Tuning a minibinder against a tautomerase family protein

The target is a protein of the tautomerase enzyme family, and its partner here is a helical minibinder of 64 residues.

Target sequence: MPLVRIDLNEGRSVEDLQRLSRGIHDAILAEYGIPERDYFHILTEHPRGQIVAQDAGLGFERAGGVVLIQIFTQGGRTQEAKQRLFAAVADELSAAGVAGEDVFIGYVENGAGDWSFGFGRAQYITGELAVPKK

Starting binder: SEELRRLVASFGPEELAAYLRVIMATEPLSDAMREAMEAYLRGEADSDQTAIVGIPLRRWLRRQ

A model of the two together, with the target as the first chain:
């Protein structure tokens, strides 16, 4: 299970927003082997001036094209797997026209038991859903 | 996702098998990608694995 929040400035078309979302999901599919329909994204467009994204020391200026990505998922992946995922997301978004400098990712881990997919049940605990292989 | 399965289906089976063997020999692949491609070559890939095969294939084709 990943829940993904995507925050960016307004101005992209609906088709481009869909490509961004699909690109992120395709990267997760390829690296983590989750079920294809395990796809839960929230895209939020913001008026210009409400996203503040500068630079923590990489030596470049952002021009308002930043795509801020928060990936919430259960832990258990290796550091190497997470690094491959970050690279894969940047690669997929490059194909969708987002420069690598504009791909910002935060990764937030919880436990398999911290998910309810619906019905007020924790389906990874009840066994109704299988936890994806590491 | 339907696009990925359509991409995979757009190739003849022998042609695709040749591409997948090149990709598996030359590209950095996750365990999930390798497992899906191996399952596909055995005729055992499910719908999820078939979509996963499309991702390294599409990536490789973009670079050709």
């Amino acid at each position: 299970m990943p829940l993904v929040r995507i925050d960016l400035n307004e101005g992209r078309s609906v088709e481009d927003l869909q490509r961004l979302s699909r690109g992120i999901h395709d990267a997760i599919l390829a690296e983590y082997g989750i079920p294809e329909r395990d796809y839960f994204h929230i895209l939020t467009e913001h008026p210009r001036g409400q996203i503040v994204a500068q630079d923590a020391g990489l030596g470049f200026e952002r021009a308002g094209g930043v795509v801020l990505i928060q990936i919430f998922t259960q832990g258990g992946r290796t550091q190497e797997a997470k690094q491959r995922l970050f690279a894969a997301v940047a690669d997929e978004l490059s194909a969708a026209g987002v420069a690598g400098e504009d791909v910002f990712i935060g990764y937030v881990e919880n436990g398999a038991g911290d998910w309810s997919f619906g019905f007020g049940r924790a389906q990874y605990i009840t066994g109704e859903l299988a936890v994806p292989k590491k | 996702s339907e696009e990925l399965r359509r991409l995979v289906a757009s190739f003849g089976p022998e042609e695709l098998a040749a591409y997948l063997r090149v990709i598996m020999a030359t590209e950095p692949l996750s365990d999930a990608m390798r497992e899906a491609m191996e399952a596909y070559l055995r005729g055992e890939a499910d719908s999820d694995q078939t979509a996963i095969v499309g991702i390294p294939l599409r990536r490789w084709l973009r670079r050709q």

The site centers on a target helix bearing Asp26, Leu29, Ala30 and Glu31, the following loop from Gly33 to Glu36, and Glu92 on a neighboring helix. All structures and binding outcomes here are predicted, and none is measured. Each variant is built on the best design so far and compared with it. Swaps always refer to the binder.

1. The first variant is p.Glu2Arg/p.Arg58Lys/p.Arg59Lys. Glu2 grazes the target's Glu36, both arginines form salt bridges with its Glu92, and Arg58 also reaches its Asp26. The combination is computed to be unfavorable, with no reliable docking. Lysine keeps the charge but may not replace arginine's broad hydrogen-bonding group.

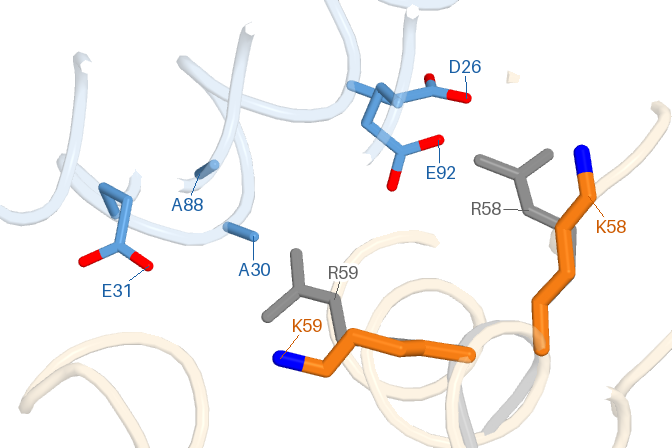
The p.Arg58Lys/p.Arg59Lys swaps overlaid on the earlier pose near target Asp26 and Glu92, with old side chains gray, new ones orange and target residues blue. These views use one predicted model apiece and draw its polar contacts as dashes; the text goes by what most predictions agree on, which may be fewer bonds.

2. In p.Arg5Glu/p.Asp48Leu/p.Arg59Tyr, Arg5 starts out paired with target Glu36 and Arg59 with target Glu92. Asp48 lies against the target's Pro35 and hydrogen-bonds to its Glu36 backbone. The variant is inferior by the score and finds no dependable position, plausibly because three polar links go at once.

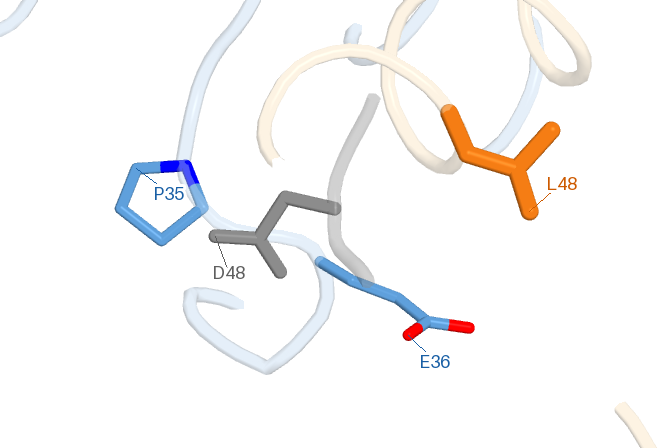
The p.Asp48Leu swap overlaid on the earlier pose, beside target Pro35 and Glu36.

3. The single swap p.Met33Gln changes a third-helix residue resting on target Ala30. It is expected to reduce affinity, and the binder's placement becomes uncertain. A polar amide is probably a poorer partner for alanine's methyl group.

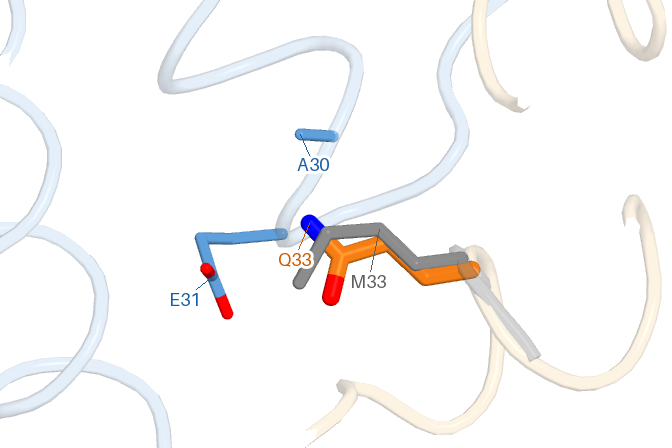
The p.Met33Gln swap with target Ala30 and Glu31.

4. Next comes p.Met33Glu/p.Met37Ala/p.Ala51Val. Met33 covers target Ala30, Ala51 sits against target Glu36, and Met37 has no consistent partner on the target. The result is computed to be unfavorable, without a trustworthy complex. A new acid near the target's Glu31 is one possible cause.

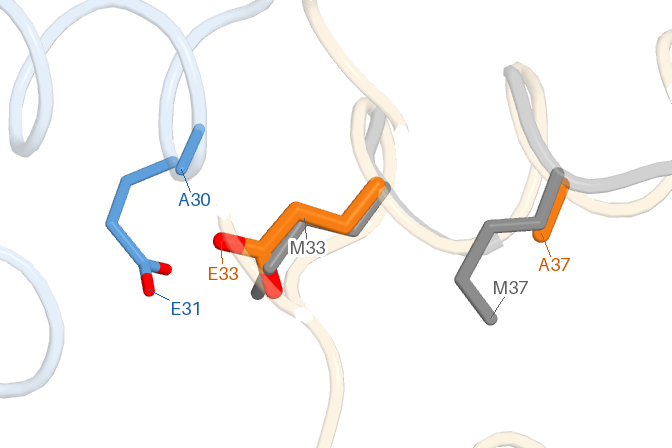
The p.Met33Glu/p.Met37Ala swaps overlaid on the earlier pose, near target Ala30 and Glu31.

5. With p.Ile55Met/p.Arg59Lys/p.Arg62Asn, the fourth helix changes at Ile55, which lies across target Asp26, Leu29 and Ala30, and at two arginines bridging to target Glu92. By the score this is inferior, and no clear binding mode emerges. Looser packing and lost charge could both contribute.

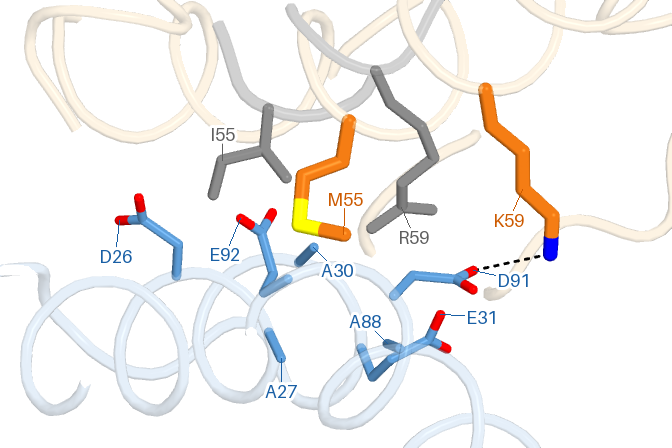
The p.Ile55Met/p.Arg59Lys swaps with target Asp26, Ala30 and Glu92.

6. The variant p.Ser30Tyr/p.Met33Leu/p.Arg62His replaces a loop serine that touches target Glu31 and hydrogen-bonds to the target's Ala30 backbone. Met33 also meets that alanine, while Arg62 pairs with target Glu92. Affinity is expected to fall, and the docking is unreliable. Tyrosine may crowd the loop, and mostly neutral histidine is a weak substitute in a salt bridge.

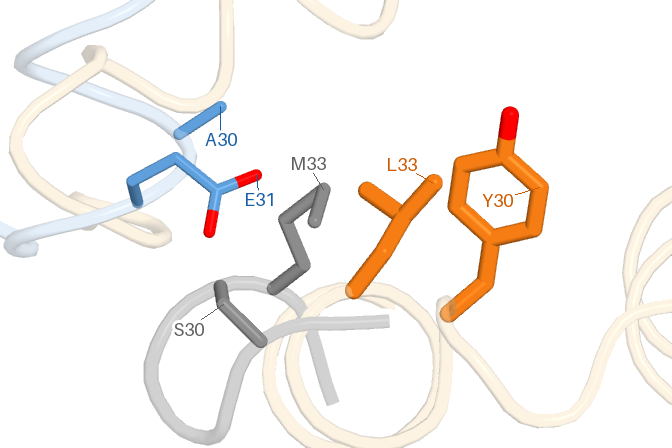
The p.Ser30Tyr/p.Met33Leu swaps overlaid on the earlier pose, by target Ala30 and Glu31.

7. In p.Glu2Lys/p.Arg5Asn/p.Ile55Arg, the first two residues face target Glu36, Glu2 loosely and Arg5 through a salt bridge. Ile55 covers target Leu29 and its neighbors. The set is computed to be unfavorable and leaves the binder's position unresolved. Putting a charge on that nonpolar patch may be costly.

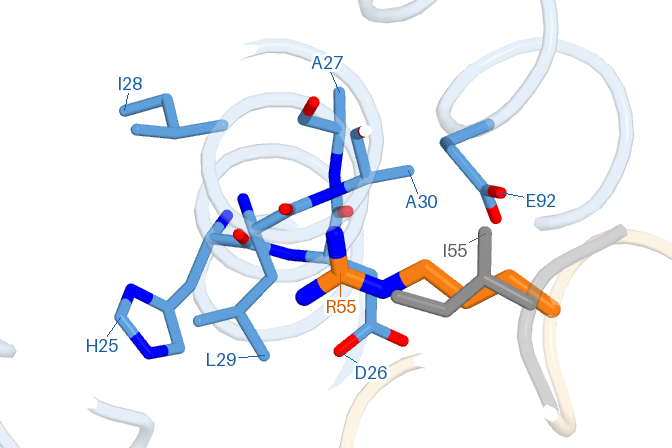
The p.Ile55Arg swap overlaid on the earlier pose, near target Asp26, Leu29 and Ala30.

8. Now p.Ala51Val is tested alone, where the binder's alanine meets target Glu36. This small addition is inferior by the score, with no convincing complex. Valine branches right beside the backbone, which may suit neither the helix nor this close approach.

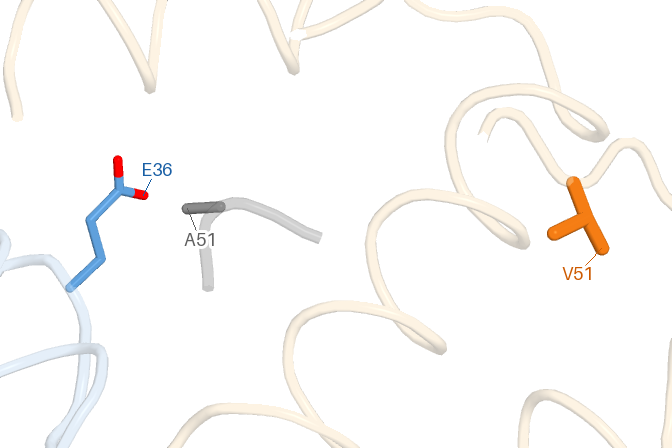
The p.Ala51Val swap overlaid on the earlier pose, next to target Glu36.

9. The swaps p.Ala32Gly/p.Ala51Gly/p.Arg62Phe affect Ala32, which skims target residues Ala30 to Gly33, along with Ala51 at target Glu36 and Arg62 at target Glu92. They are expected to reduce affinity, and no firm placement appears. Glycines can loosen helices, and phenylalanine cannot form a salt bridge.

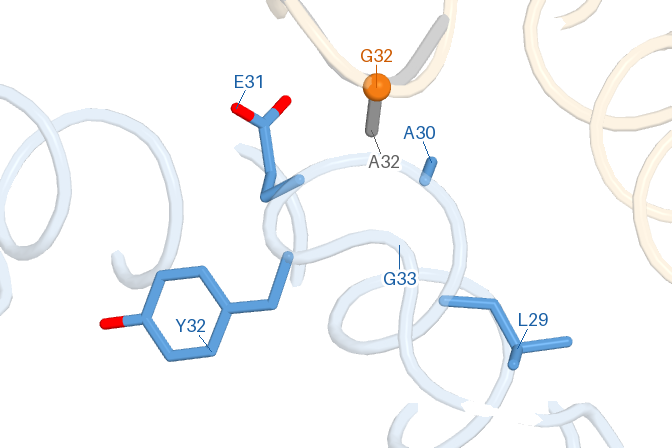
The p.Ala32Gly swap overlaid on the earlier pose, along target Leu29 to Gly33.

10. In p.Met33Glu/p.Asp48Glu/p.Ile52Leu, the original residues contact the target at Ala30 (Met33), Pro35 and Glu36 (Asp48), and Leu29 and Gly33 (Ile52). The variant is computed to be unfavorable, its docking uncertain. Two swaps are conservative, so the polar residue at 33 is a suspect, though none is isolated.

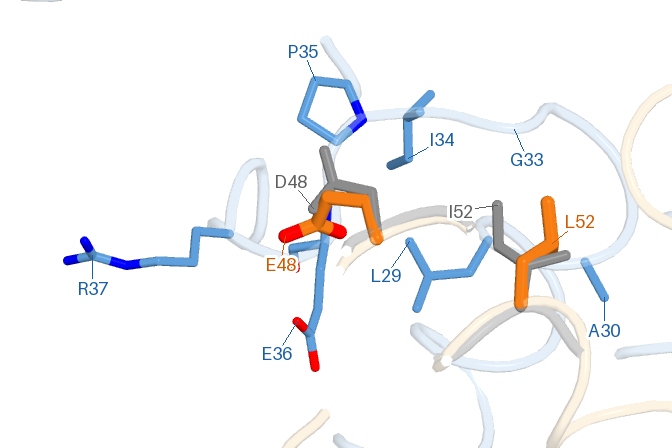
The p.Asp48Glu/p.Ile52Leu swaps overlaid on the earlier pose, with target Leu29, Gly33, Pro35 and Glu36.

11. Next is p.Ser30Ala/p.Met33Phe/p.Arg58Asn. Ser30 and Met33 both engage target Ala30, and Arg58 links target Asp26 and Glu92. The score rates it inferior, and the complex is poorly defined. Asparagine is probably too short to span both acids, and it has no charge to offer.

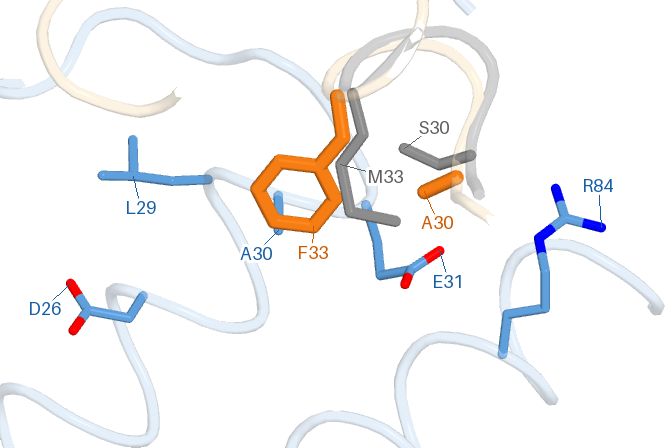
The p.Ser30Ala/p.Met33Phe swaps overlaid on the earlier pose, near target Ala30 and Glu31.

12. With p.Ile55Leu/p.Arg59Tyr/p.Arg62Ile, the isoleucine over target Leu29 and Ala30 changes, as do two arginines paired with target Glu92. Reduced affinity is expected, and the binder settles nowhere reliably. Stripping two positive charges from an acidic site is a likely reason.

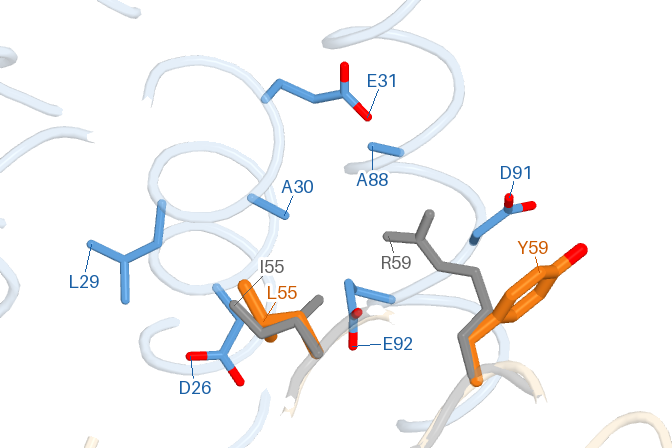
The p.Ile55Leu/p.Arg59Tyr swaps overlaid on the earlier pose, with target Leu29, Ala30 and Glu92.

13. The lone swap p.Arg58Gln changes the residue bridging target Asp26 and Glu92. It is computed to be unfavorable, with no credible docking. Glutamine can hydrogen-bond but is neutral. Together with the lysine and asparagine variants, this suggests that both charge and reach matter here.

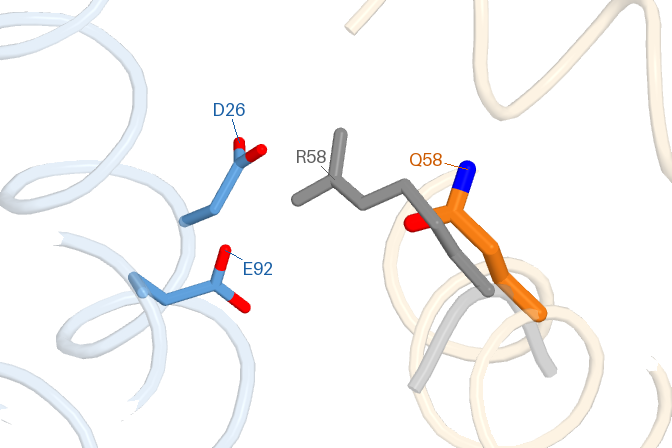
The p.Arg58Gln swap with target Asp26 and Glu92.

14. In p.Leu4Phe/p.Ile52Val/p.Arg62Lys, Leu4 only brushes target Asp26, Ile52 rests on target Leu29 and Gly33, and Arg62 pairs with target Glu92. This variant is inferior by the score and lacks a dependable pose. Valine may leave a gap, but the three effects cannot be separated.

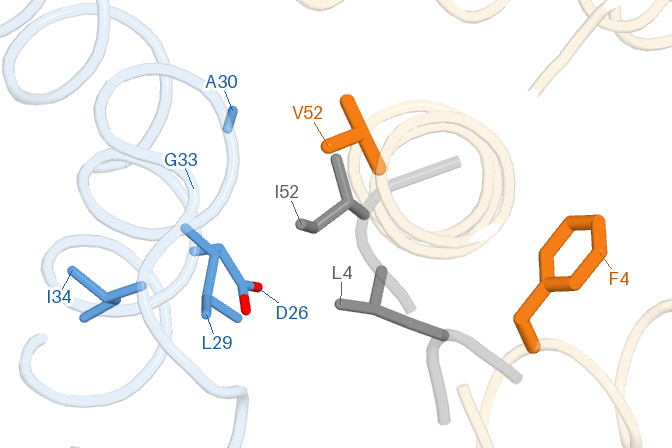
The p.Leu4Phe/p.Ile52Val swaps with target Asp26, Leu29 and Gly33.

15. The set p.Glu2Arg/p.Met33Lys/p.Ala51Ser alters Glu2 at the fringe of target Glu36, Ala51 directly against it, and Met33 on target Ala30. It is expected to reduce affinity, with the binder's placement in doubt. Extra positive charge apparently does not suffice, perhaps because two nonpolar contacts turn polar.

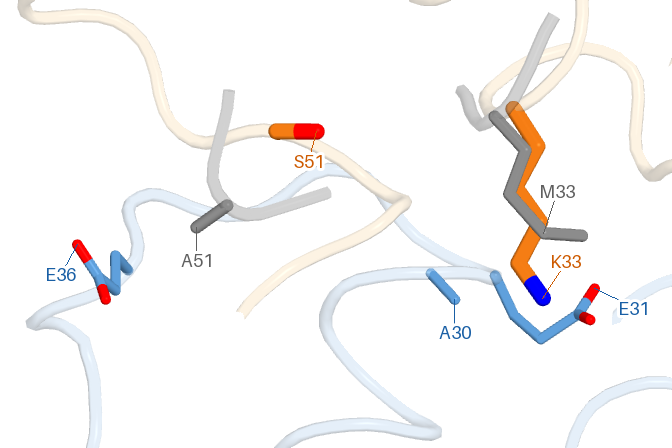
The p.Met33Lys/p.Ala51Ser swaps overlaid on the earlier pose, by target Ala30 and Glu36.

16. In p.Ser1Arg/p.Met33Val/p.Glu35Asp, Ser1 hydrogen-bonds to target Glu36, Met33 sits on target Ala30, and Glu35 just reaches target Lys133. The variant is computed to be favorable and becomes the best design so far. The binder shifts: Arg1 forms a salt bridge with target Glu36 and Asp35 with target Lys133, while Val33 only skims the surface. Binder Pro28, Asp31 and Ala32 pick up target Arg84, Lys134 and Gly33 respectively, as Arg5 and Ser30 lose their contacts. The smaller valine may permit the move, but the credit is shared.

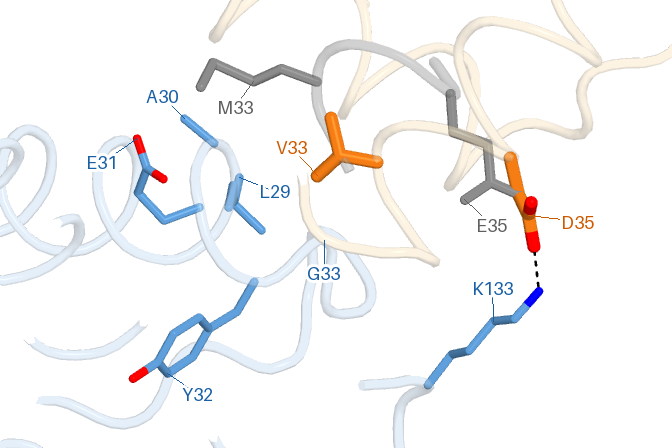
The p.Met33Val/p.Glu35Asp swaps with target Ala30, Gly33 and Lys133.

17. On that new base comes p.Arg1Ser/p.Pro28Asp/p.Pro56Ala. Arg1 pairs with target Glu36, Pro28 leans on target Arg84, and Pro56 on target Ala30. This is far superior by the score and is carried forward. The restored Ser1 makes a backbone hydrogen bond to target Glu36, while Asp28 and Ala56 have no stable contacts. Binder Ser30 and Val33 regain target Ala30, but Asp31 and Ala32 lose their new contacts. These exchanges do not explain so large a gain. Removing a proline from the fourth helix may steady the main binding surface.

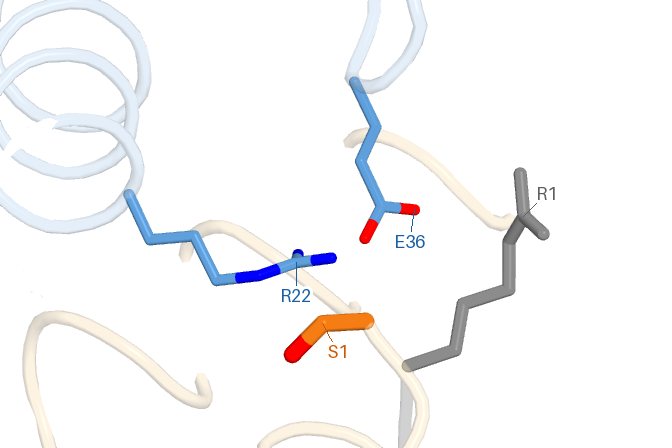
The p.Arg1Ser swap near target Arg22 and Glu36, with the old binder overlaid on the new pose.

18. The variant p.Asp28Asn/p.Val33Ala/p.Ala51Lys changes the unengaged Asp28, Val33 on target Ala30, and Ala51 on target Glu36. It is computed to be about neutral, so it is not kept. Lys51 touches target Leu29 and forms a salt bridge with Glu36, and Asn28 hydrogen-bonds to target Glu80. However, Ala33 scarcely reaches the target, Asp48 loses its hold on the target loop, and Ser1 loses its hydrogen bond. Gains and losses may cancel.

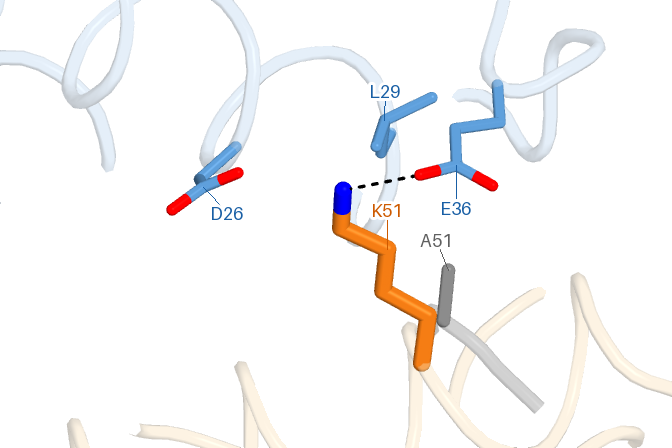
The p.Ala51Lys swap with target Asp26, Leu29 and Glu36.

19. The single swap p.Ser30Glu replaces the serine that touches target Glu31 and hydrogen-bonds to the target's Ala30 backbone. It is expected to enhance affinity and is kept. Glu30 lies against target Tyr32 and forms salt bridges with target Arg77 and Arg84. Binder Asp28, Asp31 and Ala32 gain contacts with target Arg84, Lys134 and Gly33 respectively, while Val33 and Ile55 leave target Ala30 and Ser1 lets go of target Glu36. A long acidic side chain probably succeeds by reaching a basic patch that serine cannot.

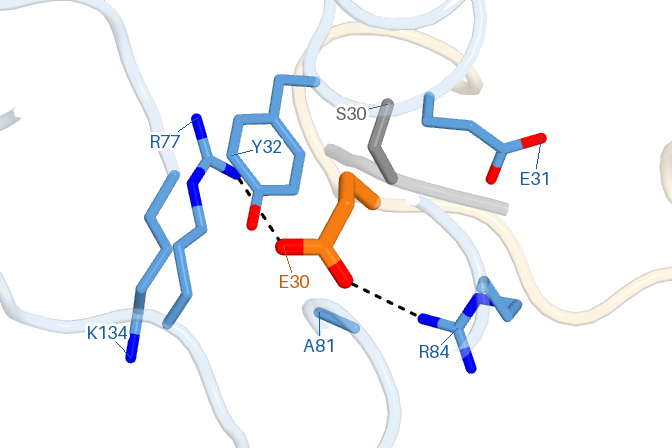
The p.Ser30Glu swap with target Tyr32, Arg77 and Arg84, the old binder overlaid on the new pose.

That variant is the best overall, far superior to the start by the score and with a confidently predicted interface. It carries p.Pro28Asp/p.Ser30Glu/p.Met33Val/p.Glu35Asp/p.Pro56Ala.

Final binder: SEELRRLVASFGPEELAAYLRVIMATEDLEDAVRDAMEAYLRGEADSDQTAIVGIALRRWLRRQ

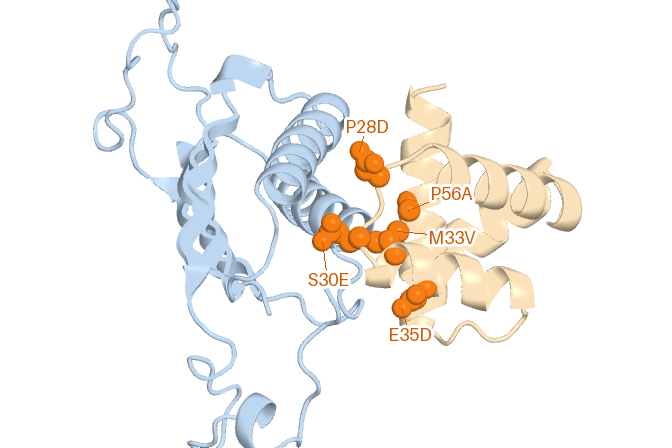
The final complex, with the target pale blue, the binder pale orange and side chains that differ from the start as orange spheres.

The predictions favor a binder with two oppositely charged patches and close packing between them. Arginines at binder positions 58, 59 and 62 meet the target's acidic Asp26, Glu31, Asp91 and Glu92. Binder Glu30 and Asp35 answer its basic Arg77, Arg84 and Lys133, while Asp31 and Ala32 make backbone hydrogen bonds with target Lys134. In between, binder Ile52, Ile55 and Ala56 cover target Leu29, Ala30 and Gly33, and Asp48 and Ala51 hold the target loop at Pro35 and Glu36.

The clearest swaps to avoid, each computed to be unfavorable alone on the starting design, are glutamine at 33 or 58 and valine at 51. With less certainty, since the evidence comes from combined swaps, the predictions also favor keeping all three arginines and both isoleucines, a modest nonpolar residue at 33, and no proline at 56.